Scientist: The target is a DUF2958 domain-containing protein from Methylobacterium, possibly just one domain of it.

Its sequence is: MRGTLIYPHERKALEANGLTAVRRRQTDFAPVVRLWFQTSPLSWLLTHTLPENGDMAYGLAVQGGSEPSYELGYWSLAAFESFNQGDPRTGIISSSVFQVHAPLSSYIRALVRRRVWGY

The starting minibinder is: MELIKVKLNDLEYFRKRGYIEKTENPEIVKKGNSTYFLLQEWERKDGKRVYLYLDRNKELYVYIE

Computed backbone of the complex, before any changes:
């Protein structure tokens, strides 16, 4: 089952944002897809892929907990897909449903607020 | 290969040392009974590299060349 983690419509949205990022020099899109685990506090909010390399998705990695940490950058989609070829019960989960449509910077501000004030 | 367990905040250490994220091919690395999935590669201007891996237990590791 090839490519089941990131559906074609999600791929297209990531690619479209990537073209916009180059054209407008902007990277502050709303997340397209969230990747997460049932058994880990790690998650990724992905906004776009590079036009020259669609395997590299830009986004926010989050490691939750009492003092959450995060990292912006590009992340290999092929690595996530390779991880998922084993046991689906322990694999990575994708969702394109978001309660709040907000740019990625809003999610970062919320994480910074939590680290500083604990809420 | 010697892997060092990290948290996301530990990556700032490499940014401060001049490592810049570079696009590379994914790689599966086996060490003993463990499998590691390459998430990112970072490179300093002198060519030294750092590799960020995820293991089956959803823990992060770096390998520093």
């Amino acid at each position: 089952m090839r490519g089941t983690l990131i559906y074609p419509h999600e791929r297209k949205a990531l690619e479209a944002n990537g073209l916009t990022a180059v054209r407008r020099r902007q990277t502050d899109f709303a997340p397209v897809v969230r990747l997460w685990f049932q058994t880990s506090p790690l998650s990724w909010l992905l906004t776009h892929t590079l036009p020259e390399n669609g395997d590299m998705a830009y986004g926010l990695a989050v490691q939750g907990g009492s003092e959450p940490s995060y990292e912006l950058g590009y992340w290999s989609l092929a690595a996530f897909e390779s991880f998922n070829q084993g046991d689906p019960r322990t694999g990575i989960i994708s969702s394109s449903v978001f309660q709040v449509h907000a740019p990625l910077s809003s999610y970062i501000r919320a994480l910074v607020r939590r680290r500083v004030w604990g809420y | 290969m010697e892997l060092i367990k990290v948290k996301l905040n530990d990556l700032e250490y490499f940014r401060k040392r001049g490592y810049i994220e570079k696009t590379e091919n994914p790689e599966i690395v086996k060490k003993g009974n463990s499998t590691y999935f390459l998430l990112q590669e970072w490179e300093r201007k002198d060519g030294k590299r750092v590799y960020l891996y995820l293991d089956r237990n959803k823990e992060l590791y770096v390998y520093i060349e």

What does the site look like?

Colleague: Nothing here is measured; a model predicts every structure and every effect on binding. The site combines target strands, carrying Gln63, Glu71, Tyr74 and Trp75, with a helix carrying Ala79, Phe80 and Phe83. The binder's first helix lies against those strands, while its own strands cover the target helix and nearby hydrophobic residues.

Scientist: What does T23I do?

Colleague: This mutant is predicted to bind better and becomes the parent sequence, the one that further mutations build on. Binder position 23 sits in a loop and rests against target Met56 with either side chain. Isoleucine is larger and has no hydroxyl, so it probably makes a better neighbour for the nonpolar methionine.

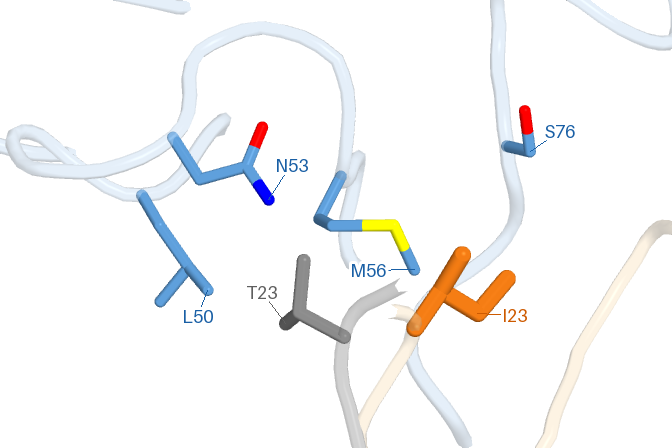
T23I is shown near target Asn53 and Met56, with the old side chain gray, the new one orange and target residues blue. These views use one predicted model apiece and draw its polar contacts as dashes; only those that persist from model to model count as bonds in the text.

Scientist: And I23F+L39V+R56Y+K58N?

Colleague: Predicted binding is far worse, so the parent sequence stays. In the parent, binder Ile23 touches target Met56, and strand residue Leu39 meets target Phe80 while pairing its backbone with target Ser76. Binder Arg56 hydrogen-bonds to the backbone of target Phe83, and binder Lys58 to target Thr39 and the Thr90 backbone. The mutant cannot be placed reliably, and with all these positions altered together, none can be singled out.

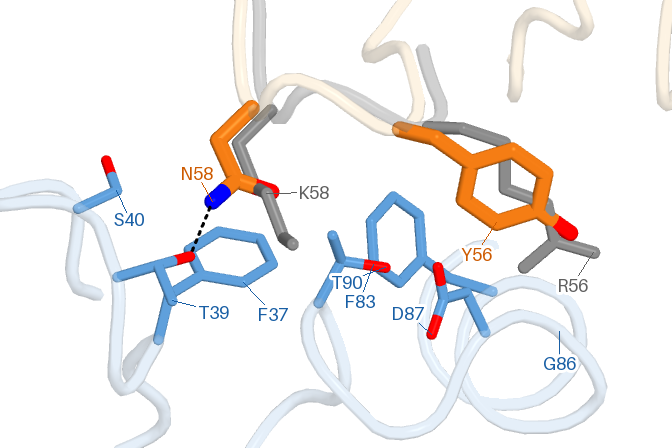
K58N and R56Y are shown with target Phe37, Thr39, Phe83 and Thr90.

Scientist: How about L8Y+K58R?

Colleague: It is predicted to bind far worse and is dropped. Binder Leu8, in the first helix, nestles among target Leu42, Ala61, Val62, Gln63 and Ser69. Binder Lys58, on the fourth strand, lies along target Phe37, Ser40 and Phe83. Both replacements are bulkier, but without a dependable pose it is unclear whether size is the trouble.

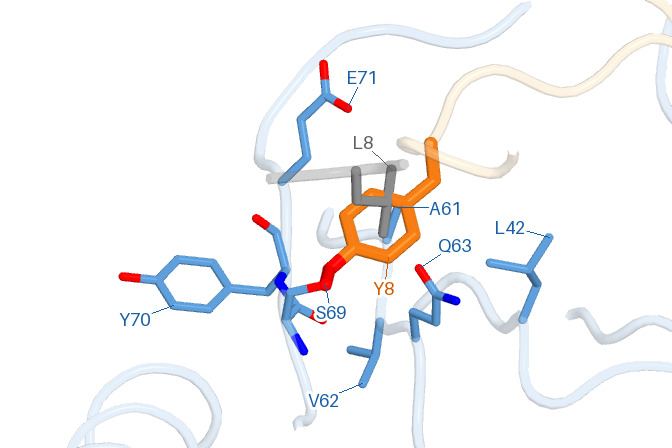
L8Y is shown among target Leu42, Ala61, Val62 and Gln63.

Scientist: What happens with Q40E+L52K+D55S?

Colleague: This one is also predicted to bind far worse and is set aside. Binder Gln40, on the second strand, hydrogen-bonds to the backbone of target Tyr74 and leans on Trp75. On the binder's third strand, Leu52 and Asp55 only graze target Trp75 and Phe83, respectively. No convincing complex emerges for the mutant, though placing new charges beside a tryptophan could plausibly be costly.

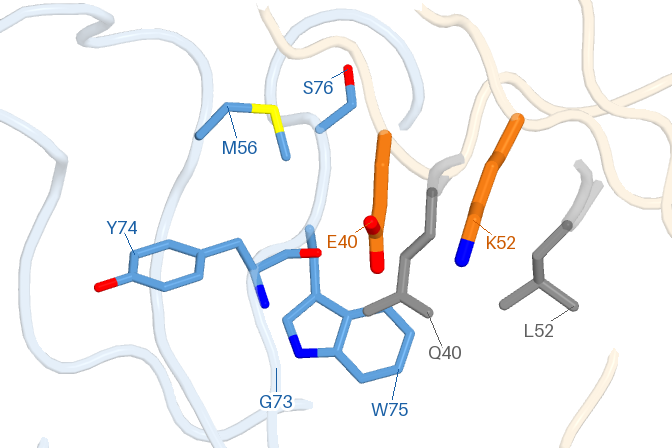
Q40E and L52K are laid onto the parent's pose near target Tyr74 and Trp75.

Scientist: What about E12N+R15K+F37Y+R56S?

Colleague: That combination is predicted to bind better, and it becomes the parent sequence. In the binder's helix, Lys15 keeps the salt bridge to target Glu71, which Asn12 now brushes. On its second strand, Tyr37 covers target Ala79, Ser82 and Phe83, as phenylalanine does. Binder Ser56, in a loop, gives up arginine's hydrogen bond to the target backbone. These contacts don't explain the gain.

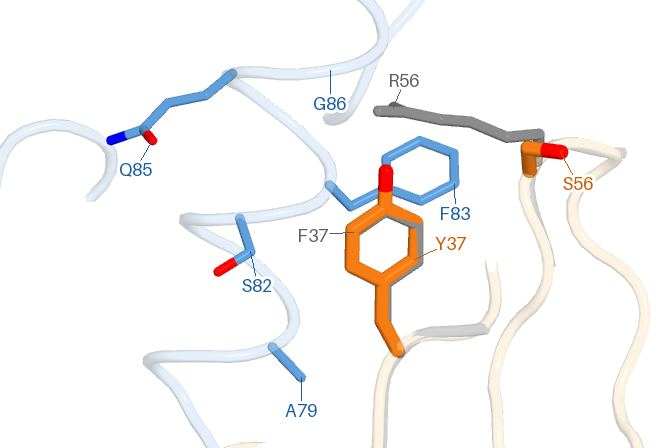
F37Y and R56S are shown beside target Ala79, Ser82 and Phe83.

Scientist: And Y37V alone?

Colleague: The prediction is far worse binding, so tyrosine stays. Binder Val37 still reaches target Ala79 and Phe83 but loses Ser82. Elsewhere, binder Leu39 loses its hold on target Ser76 and Phe80, and binder Lys58 its hydrogen bond to target Thr39. That suggests the aromatic ring helps seat the whole sheet against the target.

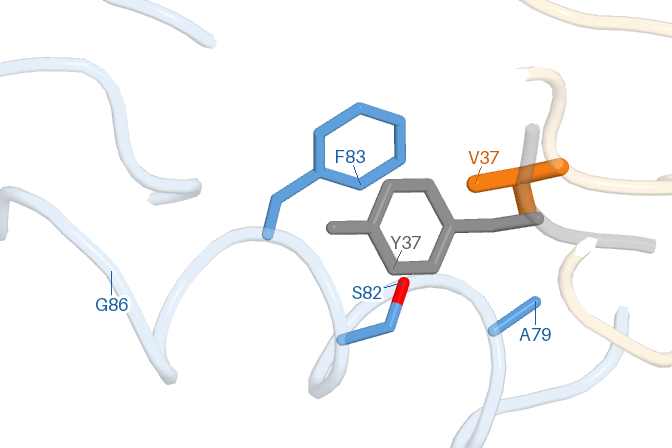
Y37V is shown against target Ala79, Ser82 and Phe83.

Scientist: What does Y37D do?

Colleague: It too is predicted to bind far worse and is discarded. The mutant has no trustworthy pose. Aspartate is short and charged, so it probably cannot replace a broad ring lying over target Ala79 and Phe83, and it would pay a price for shedding water there.

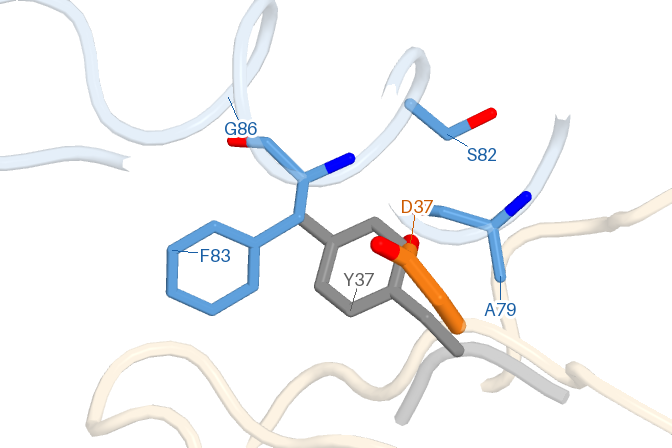
Y37D is laid onto the parent's pose beside target Ala79, Ser82 and Phe83.

Scientist: How does K7R fare?

Colleague: It is predicted to bind about the same, and the parent sequence keeps lysine. Either side chain at this binder loop position just skims target Gln63, so exchanging one long positive residue for another appears to matter little.

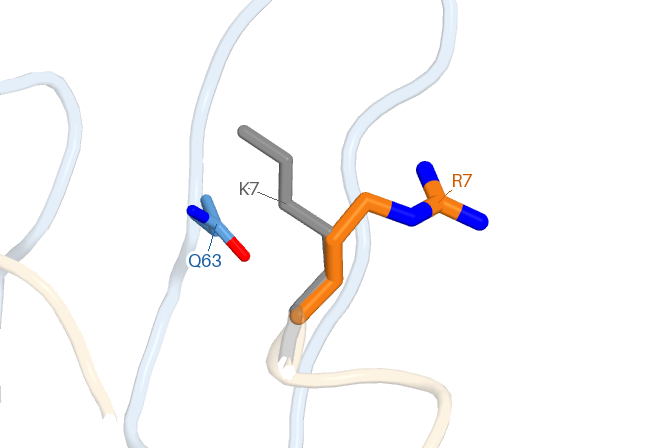
K7R is shown next to target Gln63.

Scientist: And K7R+L8V+L39Y?

Colleague: Binding is predicted to be far worse, and the mutant is not kept. Its position on the target is unresolved. Since K7R alone is neutral, suspicion falls on the other two mutations. Valine may not span binder Leu8's patch around target Ala61 and Val62, and it is less suited to a helix. Tyrosine may fit poorly where binder Leu39 meets target Phe80.

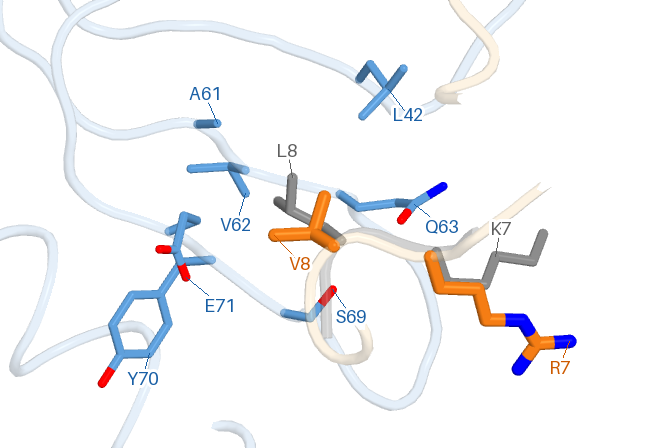
L8V and K7R are laid onto the parent's pose near target Ala61, Val62 and Gln63.

Scientist: What comes of L54M+D55A+K58D?

Colleague: It is predicted to bind far worse, leaving the parent sequence unchanged. Binder Met54, on the third strand, adds target Phe37 and Phe80 to leucine's contact with Phe83, while binder position 55 stays marginal. Binder Asp58 still hydrogen-bonds to target Thr39 but no longer reaches Phe83. Shortening that side chain and reversing its charge may outweigh the extra packing, although the effects cannot be separated.

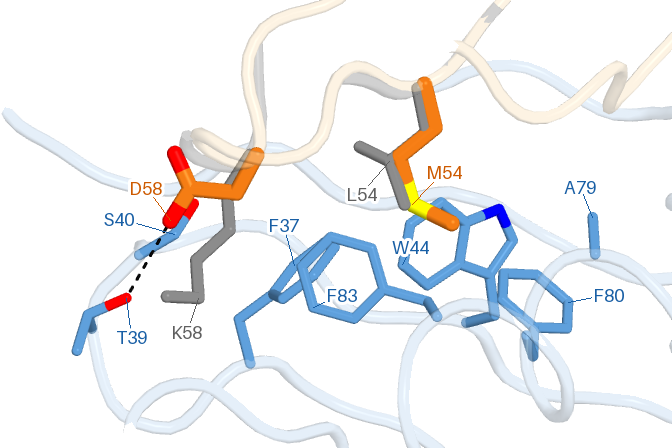
K58D and L54M are shown with target Phe37, Thr39, Phe80 and Phe83.

Scientist: How about L8V+Y37W+L60M?

Colleague: Again the predicted binding is far worse, so none of these is retained. They alter three packing sites: binder Leu8 around target Val62, binder Tyr37 on the target helix, and binder Leu60, on the fourth strand, against target Leu42. The replacements are all hydrophobic, which hints that shape matters too, but there is no reliable complex to inspect.

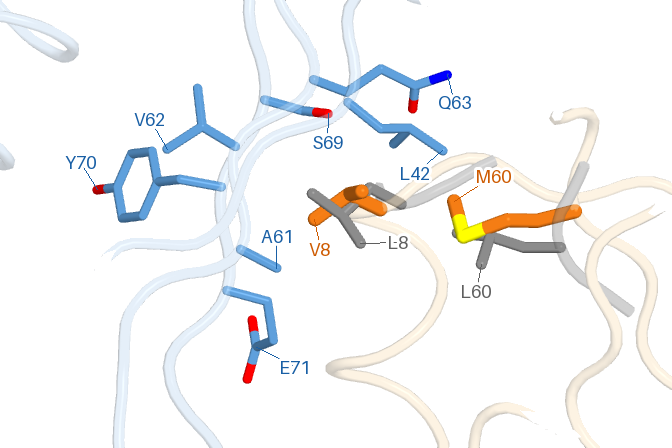
L8V and L60M are shown with target Leu42, Ala61, Val62 and Gln63.

Scientist: What does L8Y+Q40R give?

Colleague: A mutant predicted to bind worse, which is not carried forward. Binder Tyr8 is accommodated, touching more of the target than leucine and hydrogen-bonding to target Trp44. Binder Arg40 forms a salt bridge with target Glu71. However, the hydrogen bond from the binder's backbone to target Gln63 disappears, as does the one from binder position 40 to the target Tyr74 backbone. Those may be worth more than the added contacts.

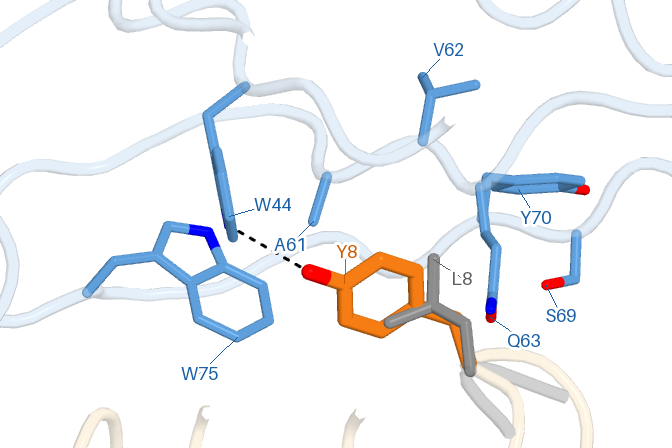
L8Y is shown among target Trp44, Gln63, Tyr70 and Trp75.

Scientist: And Q40I by itself?

Colleague: It is predicted to bind worse, so glutamine remains. Binder Ile40 lies against target Tyr74 and Trp75, but its side chain cannot hydrogen-bond to the Tyr74 backbone. This single mutation suggests that glutamine's amide is useful even in aromatic surroundings.

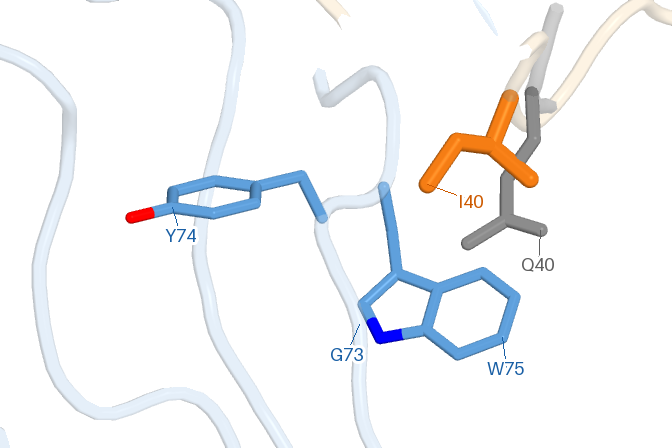
Q40I is shown beside target Gly73, Tyr74 and Trp75.

Scientist: What about N9Q+K15R+K58L?

Colleague: Predicted binding is worse, and the parent sequence stands. In the binder's helix, Gln9 makes less contact with target Ser69 than asparagine does, while Arg15 preserves the salt bridge to target Glu71. Binder Leu58 keeps lysine's packing partners but cannot hydrogen-bond to target Thr39. Either loss could contribute.

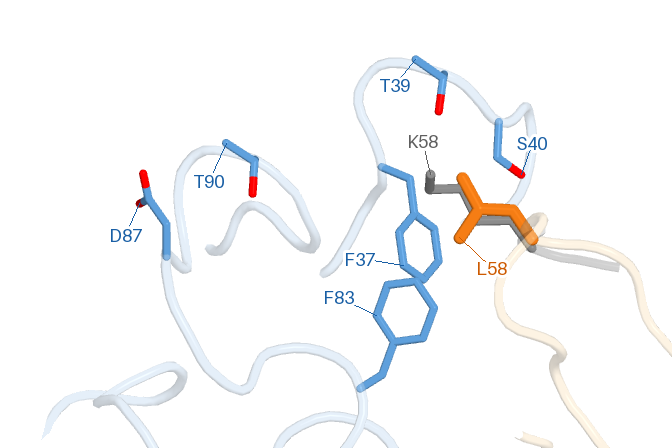
K58L is shown with target Phe37, Thr39, Ser40 and Phe83.

Scientist: What happens with I20L+E21Q+D55A?

Colleague: This mutant is predicted to bind far better and takes over as the parent sequence. In the binder's loop, Leu20 settles against target Tyr74, which isoleucine only brushes, while Gln21 and Ile23 lose touch with target Met56. Binder Ala55 remains at the fringe of target Phe83. Elsewhere, binder Leu39 gains target Ala79, and binder Leu54 gains target Trp44 and Phe80. The benefit may come from closer seating on this hydrophobic surface, but no one mutation can take the credit.

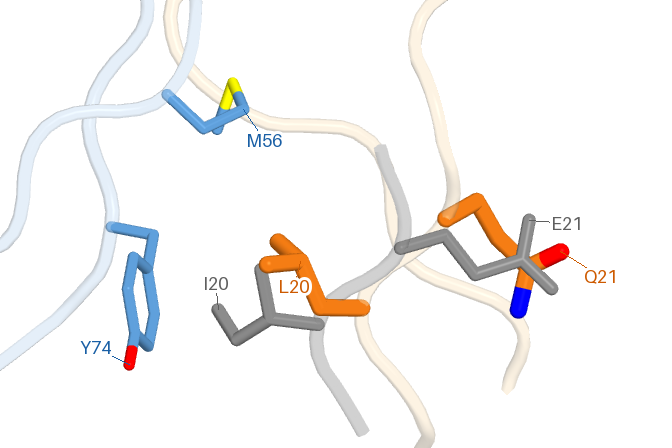
I20L and E21Q are shown near target Met56 and Tyr74.

Scientist: And E24P+S34I?

Colleague: The pair is predicted to bind better and is kept. Binder Pro24 rests on target Met56, whereas glutamate at that loop position has no lasting contact. Binder position 34, on the second strand, makes no stable contact either way. Binder Leu8 and Leu11 gain target Glu71, and Leu11 also reaches target Trp75, although binder Leu20 leaves target Tyr74. Proline may stiffen the loop and offer methionine a nonpolar surface, but its effect is not isolated.

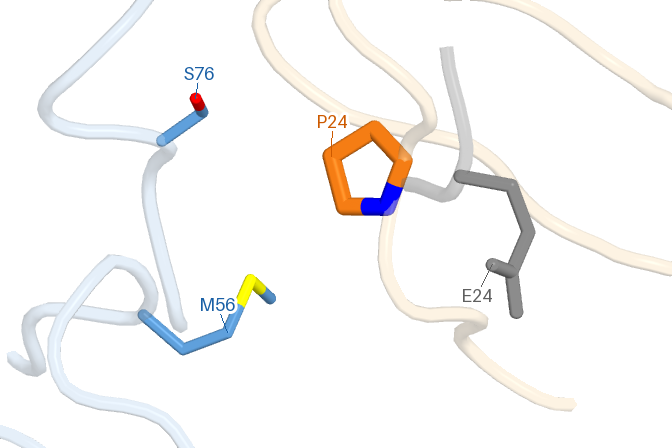
E24P is shown near target Met56 and Ser76, with the old binder laid onto the new pose.

Scientist: Which design comes out best overall?

Colleague: That last mutant, which is predicted to bind far better than the starting design and has a confidently modelled interface. It carries E12N+R15K+I20L+E21Q+T23I+E24P+S34I+F37Y+D55A+R56S.

Its sequence is: MELIKVKLNDLNYFKKRGYLQKIPNPEIVKKGNITYYLLQEWERKDGKRVYLYLASNKELYVYIE

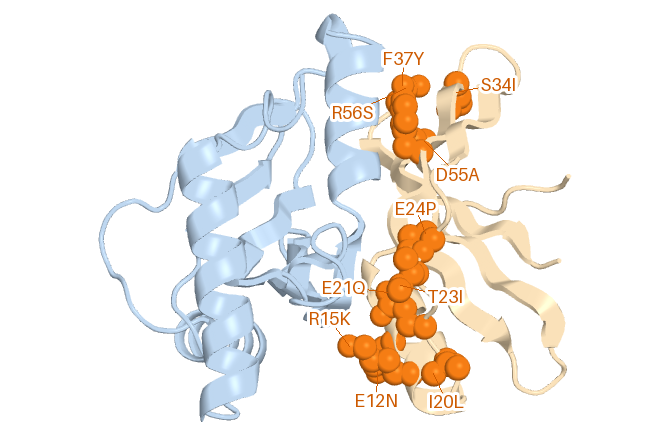
The final complex is shown with the target pale blue, the binder pale orange and side chains that differ from the start as orange spheres.

Scientist: So what does this target want from a binder?

Colleague: The predictions favor a well-fitted hydrophobic core. Binder position 37 suits phenylalanine or tyrosine over target Ala79, Ser82 and Phe83. Leucines remain at binder positions 39 and 54 by target Phe80, at 8 by target Val62, and at 60 by target Leu42. Their replacements appear only in combinations, so those preferences are less certain.

They also favor particular polar contacts: binder Gln40 to the target Tyr74 backbone, binder Lys58 to target Thr39, and a positive residue at binder position 15 opposite target Glu71. The binder loop spanning positions 20 to 24 looks like the place to refine, with isoleucine at 23 helping on its own, and Leu20, Gln21 and Pro24 arriving in favorable combinations.

The predictions argue against a small or negatively charged residue at binder position 37, against losing the amide at 40, and, more tentatively, against replacing Leu8, Leu39 or Lys58. Extra contacts alone do not ensure better predicted binding when they come at the expense of these anchors.